# Editing a minibinder against a NIPSNAP domain-containing protein

The target was a NIPSNAP domain-containing protein from Burkholderiaceae.

Target sequence: MIVEQRTYTVDMHKLKAWLDVWENYALPVQLDHVAAFDGTFLGMFVTDIGPLNEVTHLWRHQSLASREQMRAALESDPRWAVYRREVDRLAPMLAMRSVILRPTSFSPQLDTRSVAA

Starting binder: STLTREQAIEVAQRLFQRAQQISDDLEFPGSPGAKAMRAAAIKLTQRLARLLDALRELPDVDDVIAEVERLAQ

Computed backbone of the complex, before any changes:
Amino acid sequence: MIVEQRTYTVDMHKLKAWLDVWENYALPVQLDHVAAFDGTFLGMFVTDIGPLNEVTHLWRHQSLASREQMRAALESDPRWAVYRREVDRLAPMLAMRSVILRPTSFSPQLDTRSVAA
Amino acid sequence: STLTREQAIEVAQRLFQRAQQISDDLEFPGSPGAKAMRAAAIKLTQRLARLLDALRELPDVDDVIAEVERLAQ
């Protein structure tokens, strides 16, 4: 099991517009494909204190191979092409970086569900 | 062989990181050339992902180490 961390550095004047494009065009497609490979969306976070033009989201994948299979599936999905076209038109991105993490043995369970007491 | 399991993991991790950065830098290409280069980088990360998973999970990895060595050339 691995965690994918992606951090976007965006033009501050376009941040809100990009978050809207991402939520409406990217998120549904990514949720479908990550679920197909037994992965999980862990969350998307805007910076509250720090570099205000950075946004981070995290994904859990069964394996590194599963993450790469999901990426290939996205590249073949016409809905993903729509998202990419909207982002090209908006041109919000200054940089993107990805980090692949492995949880320690003492990490809490990463998929969050309501826990009955 | 030339590399240990641990050395092959490190080599494969560095290759993966480089290919991933190429795909990240080109995620929103405006040209067919950039799109093709990104697709090639993803294909490479896909191959490296399988090799890394094998290096970490399997007891016998001699063939996997040899493949990593070939990719590193």

All structures here were predicted, and every outcome came from evaluating those modelled interfaces, not from measurement.

## Candidate 1: F16→G + I42→V

The binder edits F16→G + I42→V underperformed the starting design by a wide margin in silico. F16 on helix 1 had rested against target L64 and E68, and I42 on helix 2 against target E75. Both edits removed hydrophobic bulk, which may explain why the binder could no longer be placed reliably.

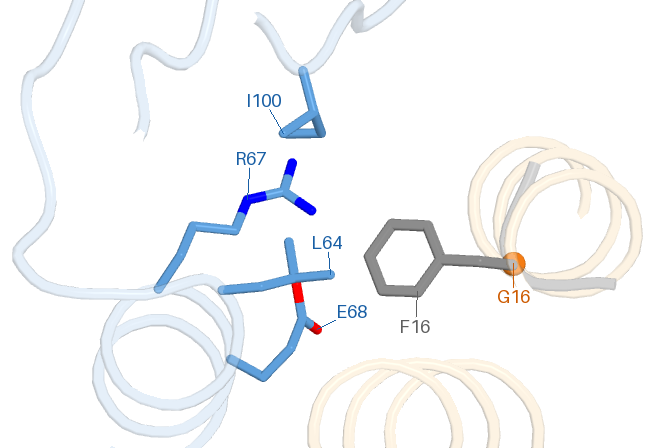
F16→G laid onto the earlier pose, with the old side chain gray, the new residue orange and target L64, R67, E68 and I100 blue. The close-ups each come from a single predicted structure, whose polar contacts are dashed; the text follows the consensus of the predictions, so the two can differ.

## Candidate 2: R38→M

R38→M, on helix 2, ranked worse than the start. The arginine had formed a salt bridge with target E75 despite lying near the positive target residues R71 and R84. Methionine only grazed E75 and R84, suggesting that the bridge was worth more than relief from repulsion.

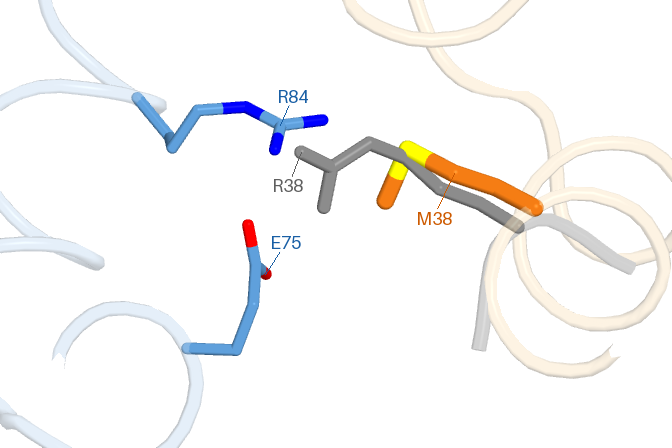
R38→M beside target E75 and R84.

## Candidate 3: F28→N + R38→P

With F28→N + R38→P, the design ranked far worse and had no dependable pose. Binder loop residue F28 had nestled among target Y83, R84, V87, M93 and M96, a largely hydrophobic patch ill suited to a small polar amide. Proline removed the charge facing target E75 and may also have distorted helix 2.

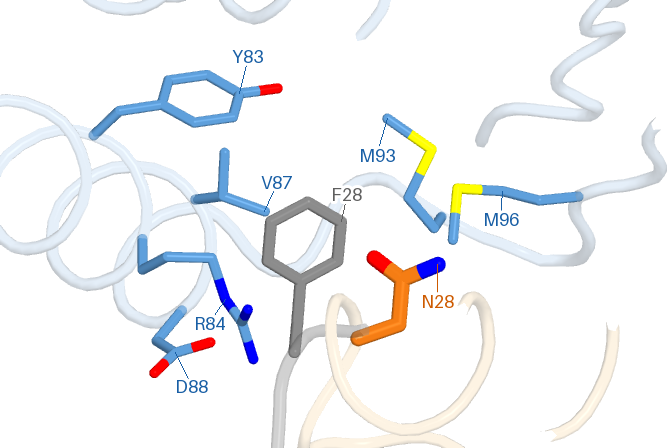
F28→N with target Y83, R84, V87, D88, M93 and M96.

## Candidate 4: D24→T

D24→T alone underperformed the start heavily in silico. From helix 1, D24 had paired with target R6, touched target M96 and hydrogen-bonded to the backbone and side chain of target S98. The threonine variant's placement was uncertain, probably because a neutral, branched side chain could not stand in for the carboxylate.

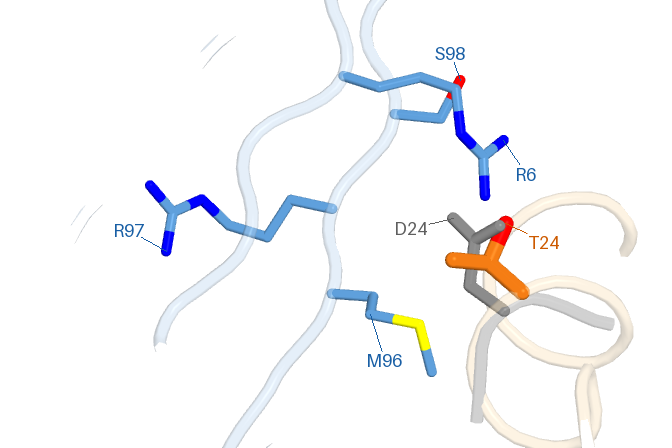
D24→T near target R6, M96, R97 and S98.

## Candidate 5: T45→M + A49→F

The helix 2 pair T45→M + A49→F ranked far worse, with no trustworthy pose. Binder T45 had hydrogen-bonded to target E68, while A49 sat against target L64 and E68. An aromatic ring may have been too large for alanine's space, though neither edit was tested alone.

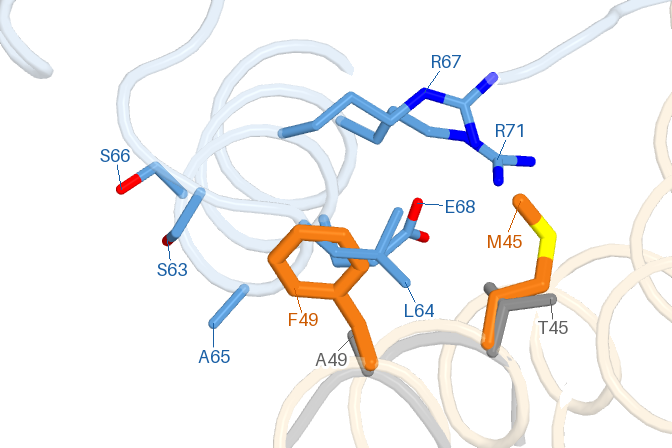
T45→M + A49→F laid onto the earlier pose, with target L64, A65, R67, E68 and R71 among the residues drawn.

## Candidate 6: F16→I + E27→L

F16→I + E27→L also ranked far worse than the start. Isoleucine replaced the ring lying against target L64 and E68, and leucine could not reproduce the salt bridge from binder loop residue E27 to target R6. Either loss could have mattered, and the predicted complex was too uncertain to show new contacts.

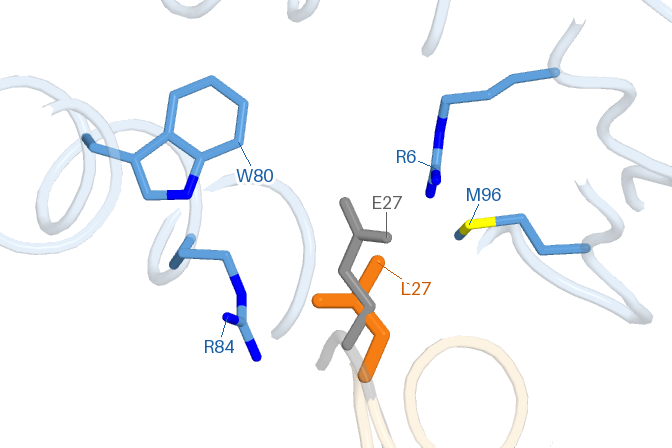
E27→L with target R6, W80, R84 and M96.

## Candidate 7: Q20→G + E27→V

Q20→G + E27→V underperformed in silico, leaving the start as the current lead. On helix 1, glycine gave up Q20's hydrogen bonds to target R67 and the S98 backbone. Valine kept a backbone hydrogen bond to target R84 and contact with target M96, but not the bridge to R6. Binder D24 also lost its bonds to target S98, suggesting that these polar contacts supported one another.

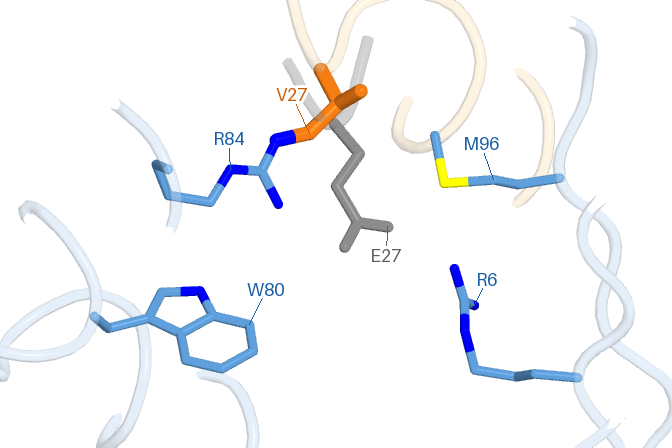
E27→V with target R6, W80, R84 and M96.

## Candidate 8: F16→Y + T45→M

F16→Y + T45→M outperformed the start in silico and became the current lead. Tyrosine preserved the packing against target L64 and E68 and added a hydrogen bond to E68, while methionine traded threonine's bond to E68 for glancing contact. Binder D53 gained a hydrogen bond to target S63, although binder Q20 and S23 lost theirs. The tyrosine hydroxyl plausibly helped, but its share was not isolated. That M45 was tolerated here pointed to F49 as the likelier problem in candidate 5.

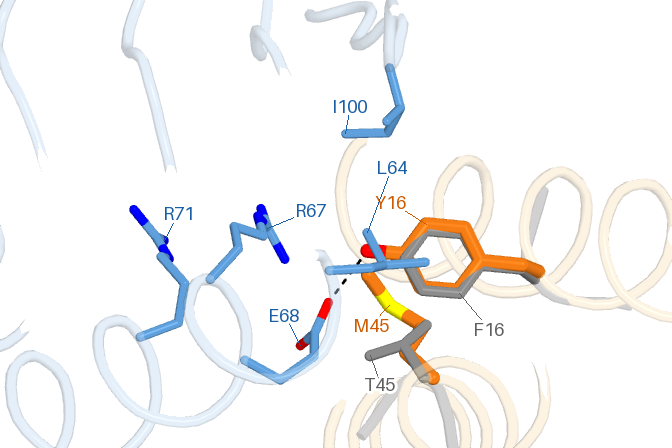
F16→Y + T45→M with target L64, R67, E68, R71 and I100.

## Candidate 9: L3→M + P32→E

L3→M + P32→E ranked about level with the current lead and was not kept. Neither position 3, in the binder's opening loop, nor position 32, on helix 2, touched the target consistently before or after.

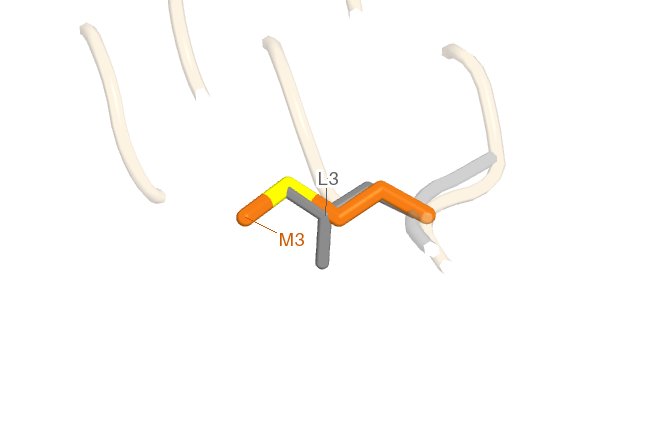
L3→M, with no target residue close enough to draw.

## Candidate 10: R18→D + R56→W

R18→D + R56→W ranked better, and both edits were carried forward. On helix 2, R56 had put a positive charge beside target R102, whereas tryptophan lay against that arginine. Exchanging repulsion for aromatic packing seemed the likelier explanation, since position 18 on helix 1 made no lasting target contact, but an indirect effect of D18 remained possible. Binder D53 also gained a hydrogen bond to the target L64 backbone.

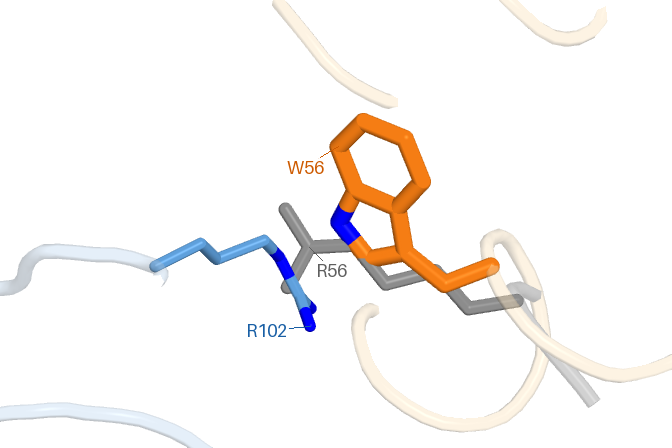
R56→W beside target R102.

## Candidate 11: R38→K + D53→Q

In silico, R38→K + D53→Q badly underperformed the current lead and gave no reliable pose. Lysine kept the positive charge but may have matched target E75 less well than arginine. D53, on helix 2, had hydrogen-bonded to target S63 and the backbone of L64 and A65, an arrangement that the longer, neutral glutamine might not have reproduced.

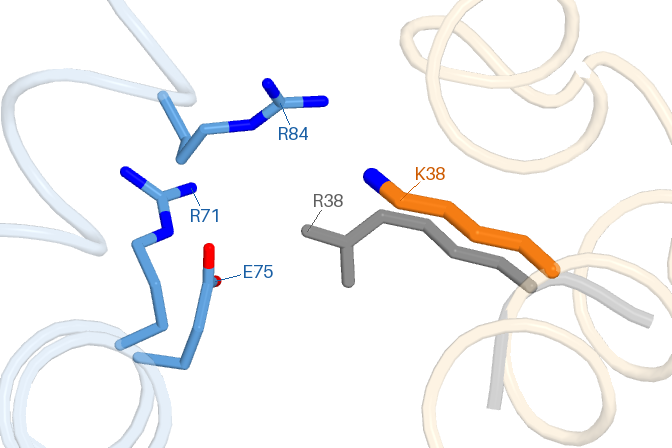
R38→K with target R71, E75 and R84.

## Candidate 12: I42→R

The single edit I42→R ranked better and became the current lead. Isoleucine had by then no persistent target contact, whereas arginine formed a salt bridge with target E68 and lay along target R71. Binder Y16 gained a hydrogen bond to target R67, and binder Q20 recovered its bonds to R67 and the target S98 backbone. These gains apparently outweighed the nearby positive charges of R67 and R71.

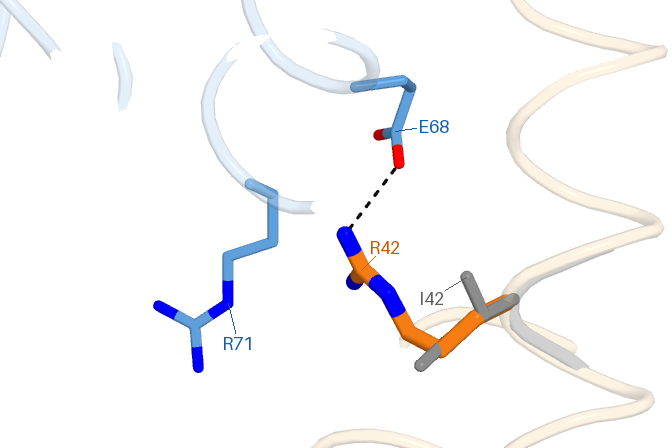
I42→R beside target E68 and R71.

## Candidate 13: E27→Q + R38→E

E27→Q + R38→E ranked far worse. In the current lead, E27 formed salt bridges with target R6, R71 and R84, but glutamine offered only a backbone hydrogen bond to R84. Binder E38 gained a bridge to R84 while facing the like charge of target E75. Together, the edits appeared to upset the charge matching in this region.

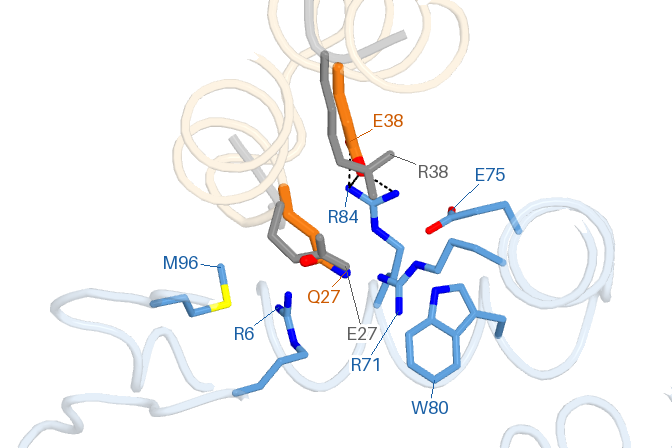
E27→Q + R38→E with target R6, R71, E75, W80, R84 and M96.

## Candidate 14: R42→I + W56→R

R42→I + W56→R, which restored two starting residues, underperformed sharply in silico. Position 42 lost its bridge to target E68, and position 56 again set a positive charge near target R102. Binder Q20 lost its hydrogen bonds too. The result was consistent with the gains in candidates 10 and 12.

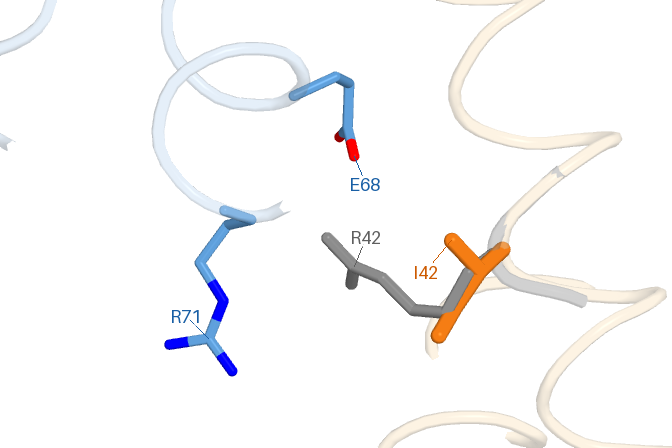
R42→I beside target E68 and R71.

## Candidate 15: Q20→G + M45→S

Against the current lead, Q20→G + M45→S ranked far worse. Glycine dropped the contacts with target R67 and S98, and serine scarcely reached target E68, where methionine had come to rest. As in candidate 7, binder D24 lost its hydrogen bonds to S98, hinting that Q20 helped hold it in place.

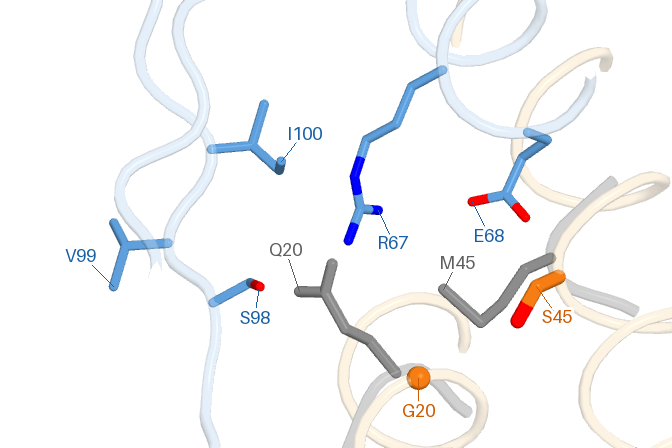
Q20→G + M45→S with target R67, E68, S98, V99 and I100.

## Candidate 16: D24→S

D24→S underperformed the current lead by a large margin in silico. Serine still touched target M96 but lost the salt bridge to target R6 and the hydrogen bonds to target S98. Since unbranched serine fared poorly just as threonine had, the missing carboxylate was the likely common cause.

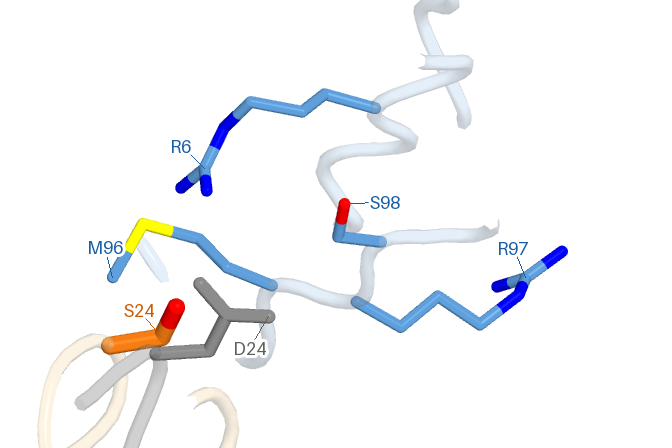
D24→S near target R6, M96, R97 and S98.

## Candidate 17: A49→G + W56→R

A49→G + W56→R ranked far worse than the current lead. Alanine had fitted against target L64, A65 and E68, while glycine only brushed L64 and A65 and may have loosened helix 2. Arginine brought back the like-charge pairing with target R102, so the cost could not be assigned to either edit alone.

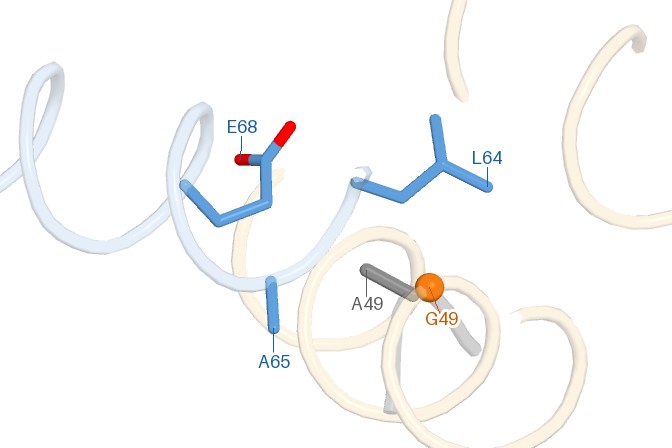
A49→G with target L64, A65 and E68.

## The final design

Candidate 12 was the best overall, carrying F16→Y + R18→D + I42→R + T45→M + R56→W. It ranked far better than the start, and its interface was predicted with confidence.

Final binder: STLTREQAIEVAQRLYQDAQQISDDLEFPGSPGAKAMRAAARKLMQRLARLLDALWELPDVDDVIAEVERLAQ

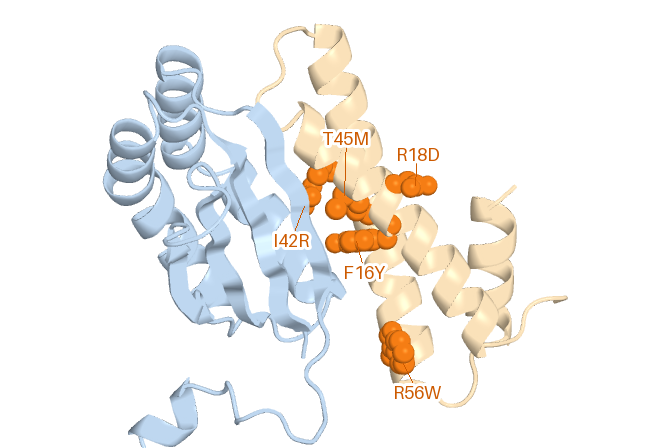
The whole final complex, with the target pale blue, the binder pale orange and side chains that differ from the start as orange spheres.

## What this target wants from a binder

On helix 1 and the following loop, the predictions favored acidic residues facing the target's arginines. The clearest case was binder D24, against target R6 and S98. Evidence from paired edits also supported E27 among target R6, R71 and R84, the Q20 amide bonding to target R67 and S98, and the F28 ring in the hydrophobic patch around target Y83, V87, M93 and M96. At binder position 16, the preferred design had an aromatic ring that could also hydrogen-bond.

On helix 2, single edits favored arginine at 38, paired with target E75, and at 42, paired with target E68, even with positive charges nearby. Paired edits suggested a small alanine at 49, aspartate at 53 against target S63 to A65, and tryptophan at 56 against target R102. Methionine was accommodated at 45.

The predictions argued against small neutral replacements for D24 and against removing the positive charge at 38. Less directly, they disfavored neutralizing E27, glycine at 16, 20 or 49, a small polar residue at 28, a bulky ring at 49, and arginine at 56.